# Changing a minibinder against a bacterial 5'-3' exonuclease domain-containing protein

A phenylalanine on one helix of the target, a bacterial 5'-3' exonuclease domain-containing protein, lay among several aromatic rings of the starting binder. The site was largely hydrophobic, but the same helix also carried an arginine and a glutamate. The binder had 81 residues and three helices.

Target sequence: MKLPKKRKLMKKSTIYLIDGSAYIYRAYHAISHLSNSKGLPTNAIFGFTRMLIKLIEDKSPQYLAMVFDSKGPTFRHEKYPQYKANRPPMPEDMVVQLPYIHQIVKAFNIPIIELKGFEADDLIASLASQAEAQGYKSVMVTGDKDFLQLVTSDSTIWDPMKDRVWTEQNVFDKYQLKPHQLVDMMGFWGDTSDNIPGVPGIGEKTATLLIQQFESMDGVYDKIDAITKKNKKKKLT

Starting binder, the first baseline: DEGDSEEAQRFARIFIRAMRELARMAVRQVRKGQEDGDEDLQLAHKNIIRALIALAQLFAELGYKRFEKAAEEFKEALAAL

A model of the two together, with the target as the first chain:
Amino acid sequence: MKLPKKRKLMKKSTIYLIDGSAYIYRAYHAISHLSNSKGLPTNAIFGFTRMLIKLIEDKSPQYLAMVFDSKGPTFRHEKYPQYKANRPPMPEDMVVQLPYIHQIVKAFNIPIIELKGFEADDLIASLASQAEAQGYKSVMVTGDKDFLQLVTSDSTIWDPMKDRVWTEQNVFDKYQLKPHQLVDMMGFWGDTSDNIPGVPGIGEKTATLLIQQFESMDGVYDKIDAITKKNKKKKLT
Amino acid sequence: DEGDSEEAQRFARIFIRAMRELARMAVRQVRKGQEDGDEDLQLAHKNIIRALIALAQLFAELGYKRFEKAAEEFKEALAAL
Repeated sequence: MKLPKKRKLMKKSTIYLIDGSAYIYRAYHAISHLSNSKGLPTNAIFGFTRMLIKLIEDKSPQYLAMVFDSKGPTFRHEKYPQYKANRPPMPEDMVVQLPYIHQIVKAFNIPIIELKGFEADDLIASLASQAEAQGYKSVMVTGDKDFLQLVTSDSTIWDPMKDRVWTEQNVFDKYQLKPHQLVDMMGFWGDTSDNIPGVPGIGEKTATLLIQQFESMDGVYDKIDAITKKNKKKKLT
Repeated sequence: DEGDSEEAQRFARIFIRAMRELARMAVRQVRKGQEDGDEDLQLAHKNIIRALIALAQLFAELGYKRFEKAAEEFKEALAAL
């Protein structure tokens, strides 16, 4: 059948950037206590493979990359020794599965991206920014809330475990903040998973209201100096 | 038991079903690419079928023998394209 070729209508191409380390961890915990006849644990292998197959089937991605955390400390660890100090090491029965997961990713011709000194979120942020500069849209495939600040008109988040998409509008609908304001809101509220303490006495609602009113953490502190001198020691010290 | 529990067999069946669904989609996309003269579409989806063959062979090597038949089914599907 060689009659007139249908031209492929070119739209903005989308690049899918998978937070691979987070998805291996989620897959490992989704299926418990599964091993082969030789005693090798296979729960992360099966869980990760299921998620990968579903992504490929549902999204038919033209461009796809798997991004992993580097081994060893990041330059944030070197500058801020308490950064993520409360995180446990990767379980041994997950670690033994990683070579097989890498084989699967390579069998699908998916590039694996990691860089010494950088976490996956740093690499995904950089890749999404570069893709936007080159006229691509990007989809960050992750469930990690720390990525919400990276959402733009051309960069979204898809969490396939919850089947949830984050656009600029959904972020605003939920937090009443623009995506870029979320980092300052988390600075007031805190983030226990990254061992980042918040300001004592400030919960999520109050942190949100402060950033809504003053636009940024710097704006809040500038206003404190202008508002009241004798009450300066209360919640924002 | 050595990883042949009822739960392990249930997961294997679920995954073969998902792999077959993806293979059928990939075959459809290769056929569409043949009709449209889109060689990139054909290559991309033939490579998905090759990945499914490799995946099925890996699970068979891991002791999940149900994947041996799936690997042969995918090889036959690829050869027909």

All structures and binding effects described here were computed, not measured.

Trial 1. On the binder's first helix, Glu21 was changed to Arg and Met25 to Gln. Glu21 had sat near the like charge of target Glu57, while Met25 had grazed target Ile56, Glu57 and Ser60. The variant was predicted to show stronger binding and became the baseline. Arg21 formed a salt bridge with Glu57, and Gln25 hydrogen-bonded to that residue's backbone. Relief of charge repulsion probably contributed, although neither change was tested alone.

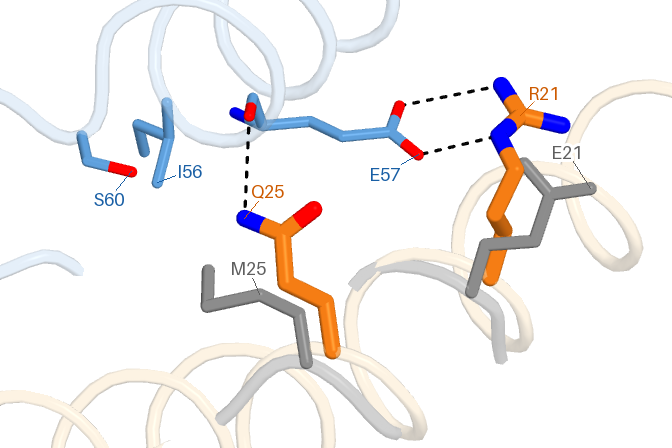
Glu21 to Arg and Met25 to Gln, with old side chains in gray, new ones in orange, and target Ile56, Glu57 and Ser60 in blue. Each close-up shows one of several predicted models, with close polar atoms joined by dashes; only those that persist from model to model count as bonds in the text.

Trial 2. Binder Phe11, a first-helix residue resting against target Ile31 and Leu34, was changed to Trp. The change was computed to be neutral for binding and was not kept. Trp11 retained both contacts and reached target Arg50, but binder Phe67 lost touch with target Phe46. The gain and loss may have cancelled.

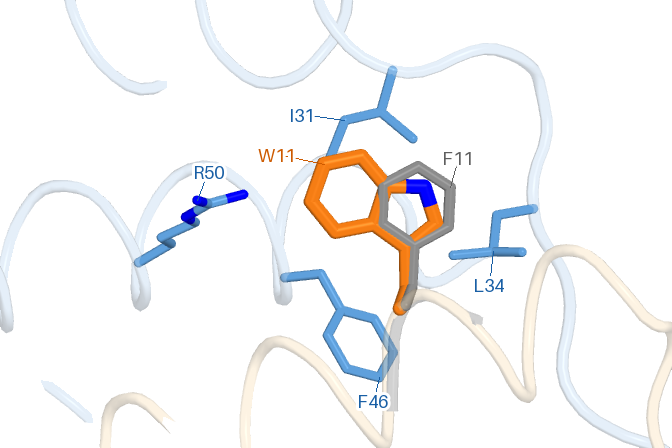
Phe11 to Trp, with target Ile31, Leu34, Phe46 and Arg50.

Trial 3. Leu22 to Ala shortened a first-helix side chain that had lain against target Ile53, Ile56 and Glu57. The variant's modelled grip was looser than before, so Leu22 stayed. Ala22 reached only Ile56, and binder Gln25 shifted its hydrogen bond to target Ser60. A methyl group was presumably too small to cover this hydrophobic patch.

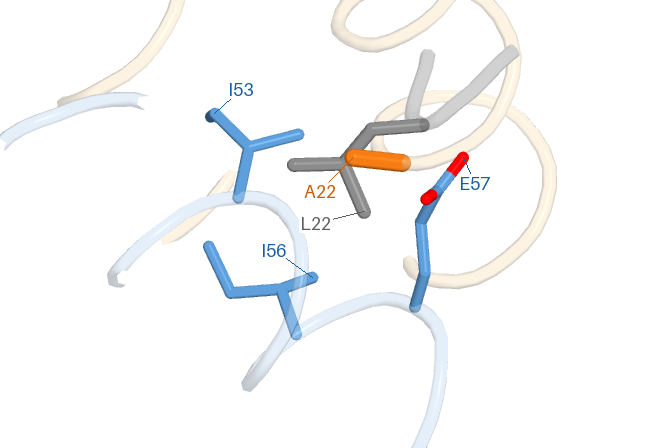
Leu22 to Ala, with target Ile53, Ile56 and Glu57.

Trial 4. On the binder's second helix, Leu52, which only brushed target Phe108, was changed to Ala. The binder was expected to bind less tightly, and Leu52 was retained. Ala52 made no lasting target contact, binder Leu58 traded target Gln103 for Tyr100, and binder Phe67 left target Phe46. Leu52's slight contact hardly explained the result; it may have supported the binder's own packing.

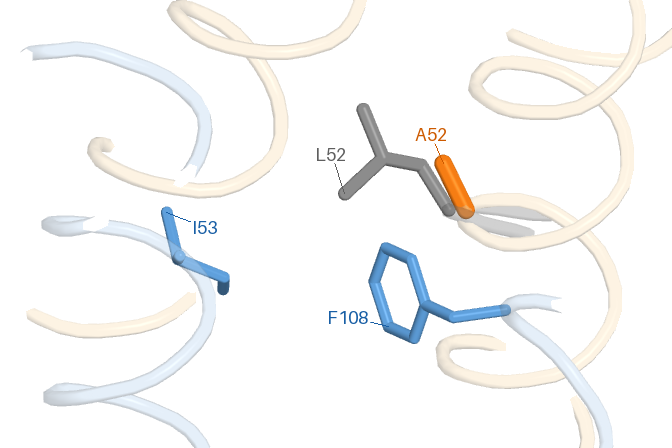
Leu52 to Ala, with target Ile53 and Phe108.

Trial 5. Binder Phe11, still against the target's loop residues Ile31 and Leu34, was changed to Gln. This variant was predicted to bind more strongly than the baseline and replaced it. Gln11 kept both contacts, added target Phe46 and hydrogen-bonded to target Arg50. A slimmer, flexible side chain may have fitted here more easily than an aromatic ring.

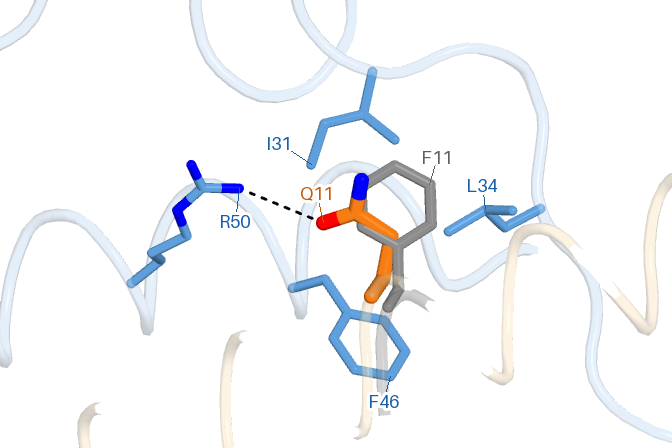
Phe11 to Gln, with target Ile31, Leu34, Phe46 and Arg50.

Trial 6. Ala12 to Met lengthened a first-helix residue in marginal contact with target Phe46. The change was neutral for predicted binding and was set aside. Met12 still only skimmed the ring, and binder Glu7 lost contact with target Leu34. The extra length apparently found little to cover.

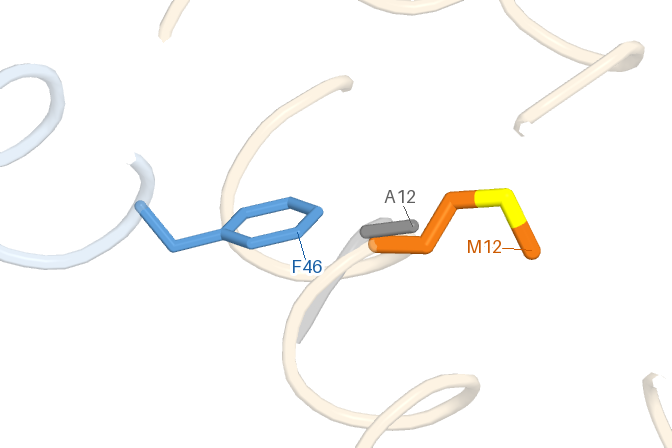
Ala12 to Met, with target Phe46.

Trial 7. Binder Gln25 was changed to Ile, and second-helix Leu62 to Ser. Gln25 had hydrogen-bonded to target Glu57, while Leu62 had touched target Tyr100 and bonded through its backbone to target Asn36. The computed grip was far looser than before, and both changes were dropped. Ile25 touched Glu57 without the hydrogen bond. Ser62 kept the Asn36 bond and added a backbone bond to target Ser37 but lost Tyr100, and binder Leu58 lost target Ile104. Reduced hydrophobic packing was a plausible cause, though the two effects were not separated.

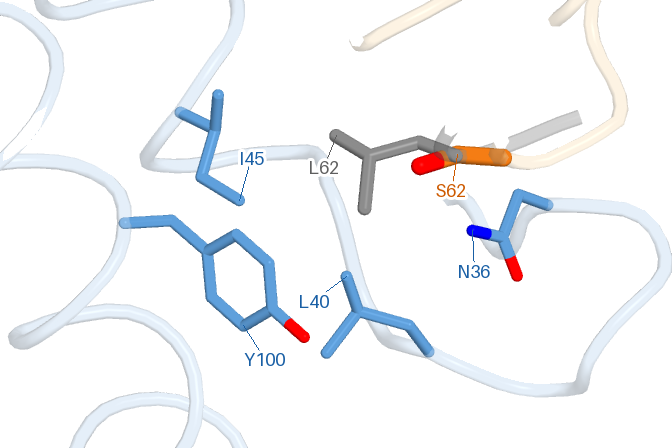
Leu62 to Ser, with target Asn36, Leu40, Ile45 and Tyr100.

Trial 8. Binder Gln11, which touched target Ile31, Leu34 and Phe46 and bonded to Arg50, was changed to Leu. The binder was expected to bind just as tightly, and Gln11 stayed. Leu11 touched only Ile31 and Phe46, and binder Leu22 and Gln25 also shed contacts. The Arg50 hydrogen bond thus seemed dispensable, suggesting that Gln and Leu shared the advantage of being less bulky than a ring.

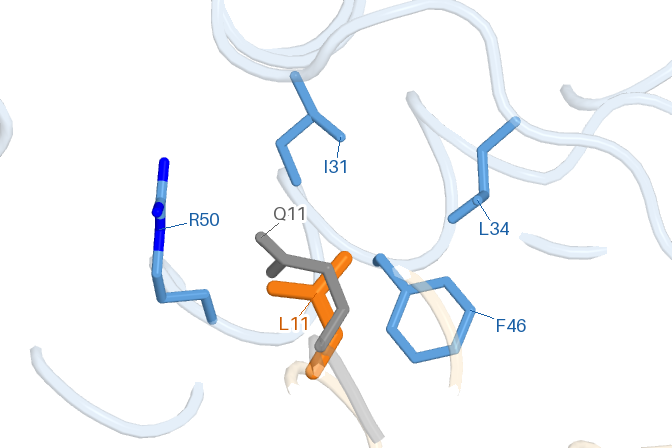
Gln11 to Leu, with target Ile31, Leu34, Phe46 and Arg50.

Trial 9. On the binder's first helix, Phe15, which lay across target Phe46, Thr49, Arg50 and Ile53, was changed to Leu. The variant showed stronger predicted binding and became the baseline. Leu15 kept all but Ile53. Elsewhere, binder Leu62 gained target Ile45, and binder Tyr64 hydrogen-bonded to the backbone of target Asn36. The smaller side chain may have let the rest of the binder settle closer.

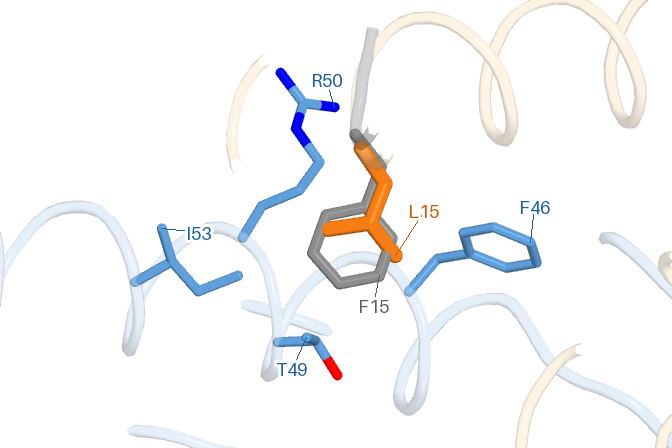
Phe15 to Leu, with target Phe46, Thr49, Arg50 and Ile53.

Trial 10. Binder Ala12, at the fringe of target Phe46, was changed to Val, and binder Arg21, salt-bridged to target Glu57, to Pro. Together the changes were modelled as neutral and were not kept. Val12 rested against Phe46, Pro21 scarcely reached Glu57, and binder Gln11 and Gln25 lost their hydrogen bonds to the target. Proline usually strains a helix, so either the new packing offset several costs or those costs were small.

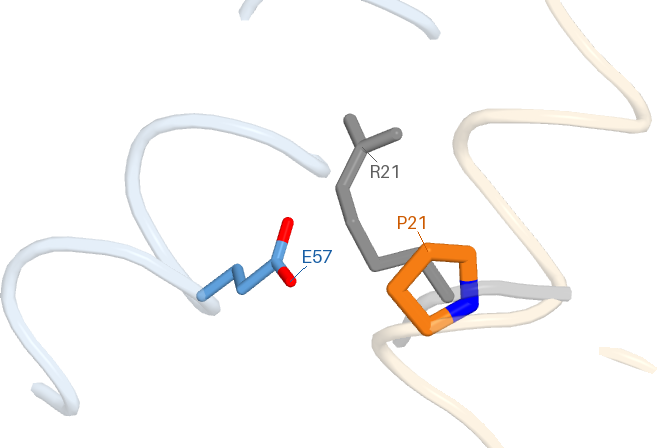
Arg21 to Pro, with target Glu57.

Trial 11. Binder Gln25, bonded to the backbone of target Glu57, was changed to Lys, and third-helix Ala80, which had no stable target contact, to Gly. The predicted grip was no tighter or looser, so the baseline stood. Lys25 kept the backbone bond and added one to target Ser60, while Gly80 remained off the interface. An extra hydrogen bond may have been worth little in competition with water.

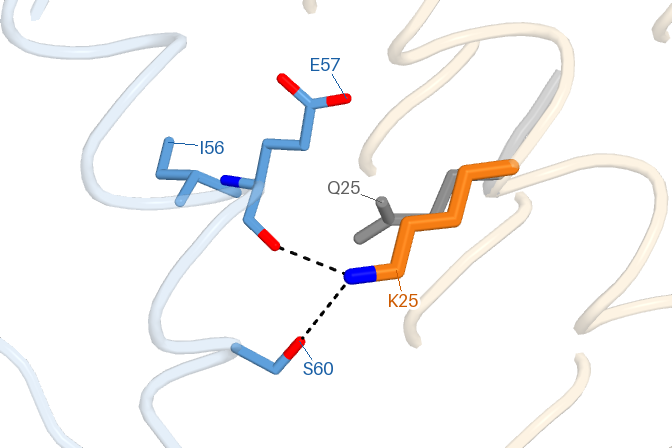
Gln25 to Lys, with target Ile56, Glu57 and Ser60.

Trial 12. Gly3, in the binder's opening loop and in faint contact with target Ser37, was changed to Leu. With this change, the binder was expected to bind about as tightly, and Gly3 remained. Leu3 found no steady partner, so its hydrophobic surface probably went unused.

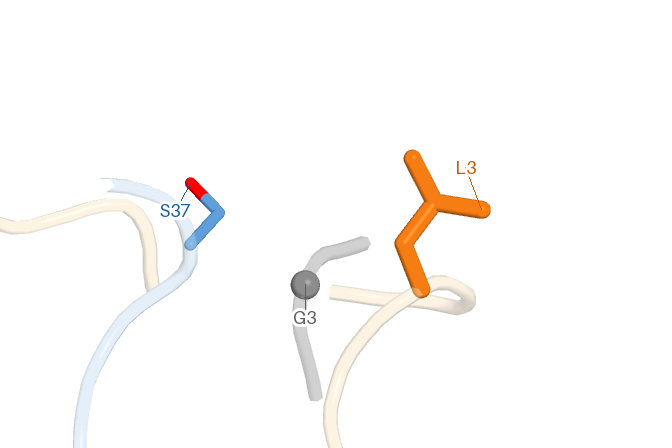
Gly3 to Leu, with target Ser37.

Trial 13. Leu58 to Met altered a second-helix residue nestled against target Tyr100, Gln103 and Ile104. Computed binding was on par with the baseline, which was retained. Met58 touched the same three residues, although binder Leu55 lost target Thr49. The two similarly sized hydrophobic side chains appeared interchangeable.

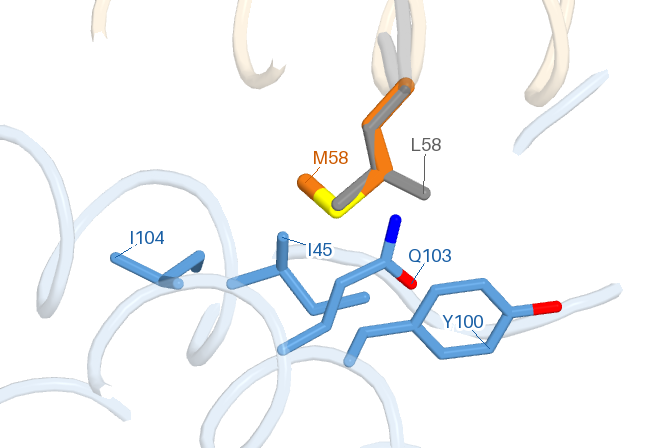
Leu58 to Met, with target Ile45, Tyr100, Gln103 and Ile104.

Trial 14. Tyr64, in the loop after the binder's second helix, was changed to Arg. It had touched target Asn36, Thr42 and Phe46, hydrogen-bonding to the first two. The change was predicted to be neutral and was not adopted. Arg64 kept Phe46 and bonded to the backbone of target Ser35. Its long stem and polar tip may have stood in for tyrosine's ring and hydroxyl.

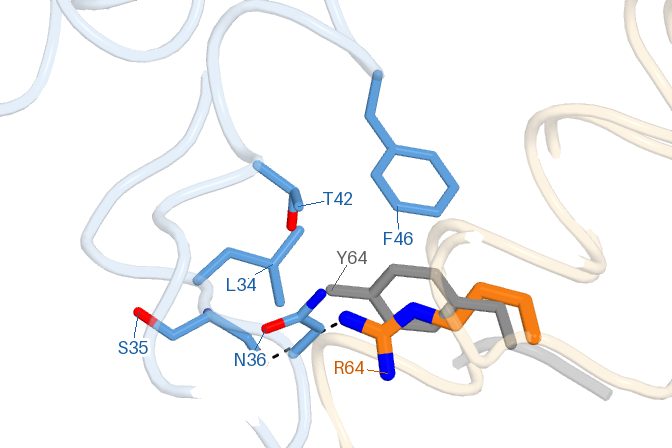
Tyr64 to Arg, with target Leu34, Ser35, Asn36, Thr42 and Phe46.

Trial 15. Binder Arg21, paired with target Glu57, was changed to Lys. The variant's modelled grip was much as before, and Arg21 stayed. Lys21 preserved both the packing and the salt bridge, which likely explained the tie.

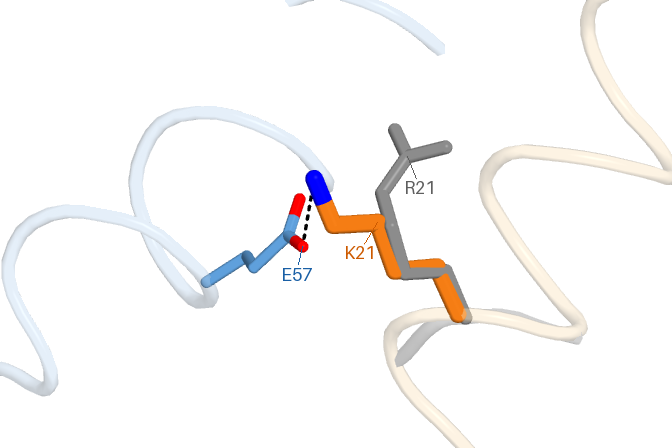
Arg21 to Lys, with target Glu57.

Trial 16. Binder Gln25, which leaned on target Glu57 and bonded to its backbone, was changed to Ala. The binder was expected to bind just as tightly, and the baseline was kept. Ala25 had no persistent target contact, suggesting that the glutamine's interactions had contributed little.

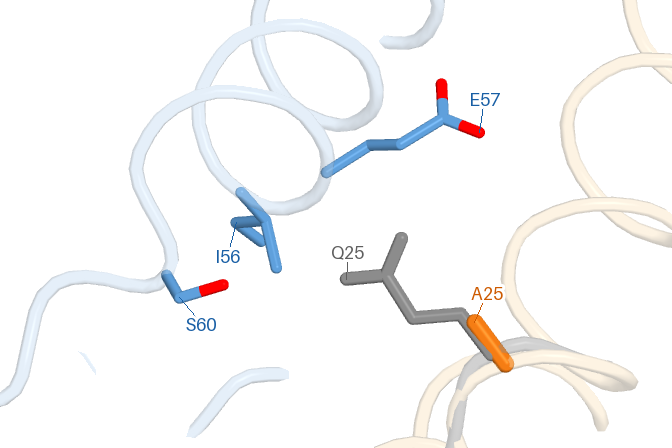
Gln25 to Ala, with target Ile56, Glu57 and Ser60.

The best design was that of trial 9, which combined Phe11 to Gln, Phe15 to Leu, Glu21 to Arg and Met25 to Gln. Its predicted binding was far better than the starting binder's, and its interface was modelled with confidence.

Final binder: DEGDSEEAQRQARILIRAMRRLARQAVRQVRKGQEDGDEDLQLAHKNIIRALIALAQLFAELGYKRFEKAAEEFKEALAAL

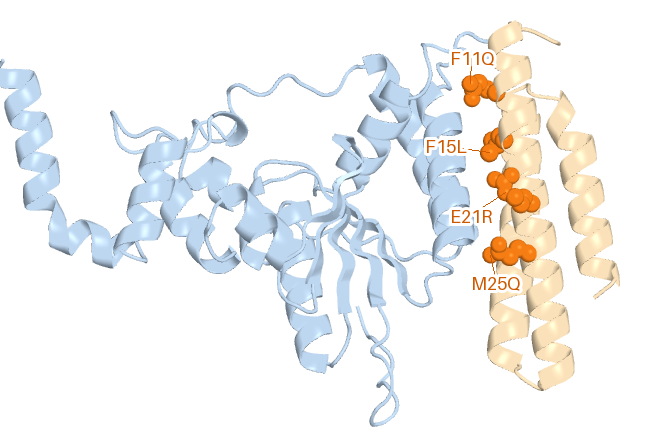
The whole final complex, with the target in pale blue, the binder in pale orange, and side chains that differ from the start as orange spheres.

Overall, the predictions favored a hydrophobic binder face with well-fitted side chains. Binder Leu15, Phe59, Tyr64 and Phe67 gathered around target Phe46, and binder Leu22 covered target Ile53 and Ile56. Binder Ala51, Leu55, Leu58 and Leu62 lined the target helix from Tyr100 to Phe108. Leu was preferred to Phe at position 15, and Gln or Leu to an aromatic ring at 11. Position 58 accepted Leu or Met, and 64 accepted Tyr or Arg.

Near target Glu57, the favored designs had no acidic residue at binder position 21. Arg and Lys served equally, although the salt bridge was not shown to be essential, and position 25 tolerated Gln, Lys or Ala. Larger side chains at 3 and 12 brought no predicted gain. The changes to avoid were trimming Leu22 or Leu52 to Ala and, above all, combining Gln25 to Ile with Leu62 to Ser.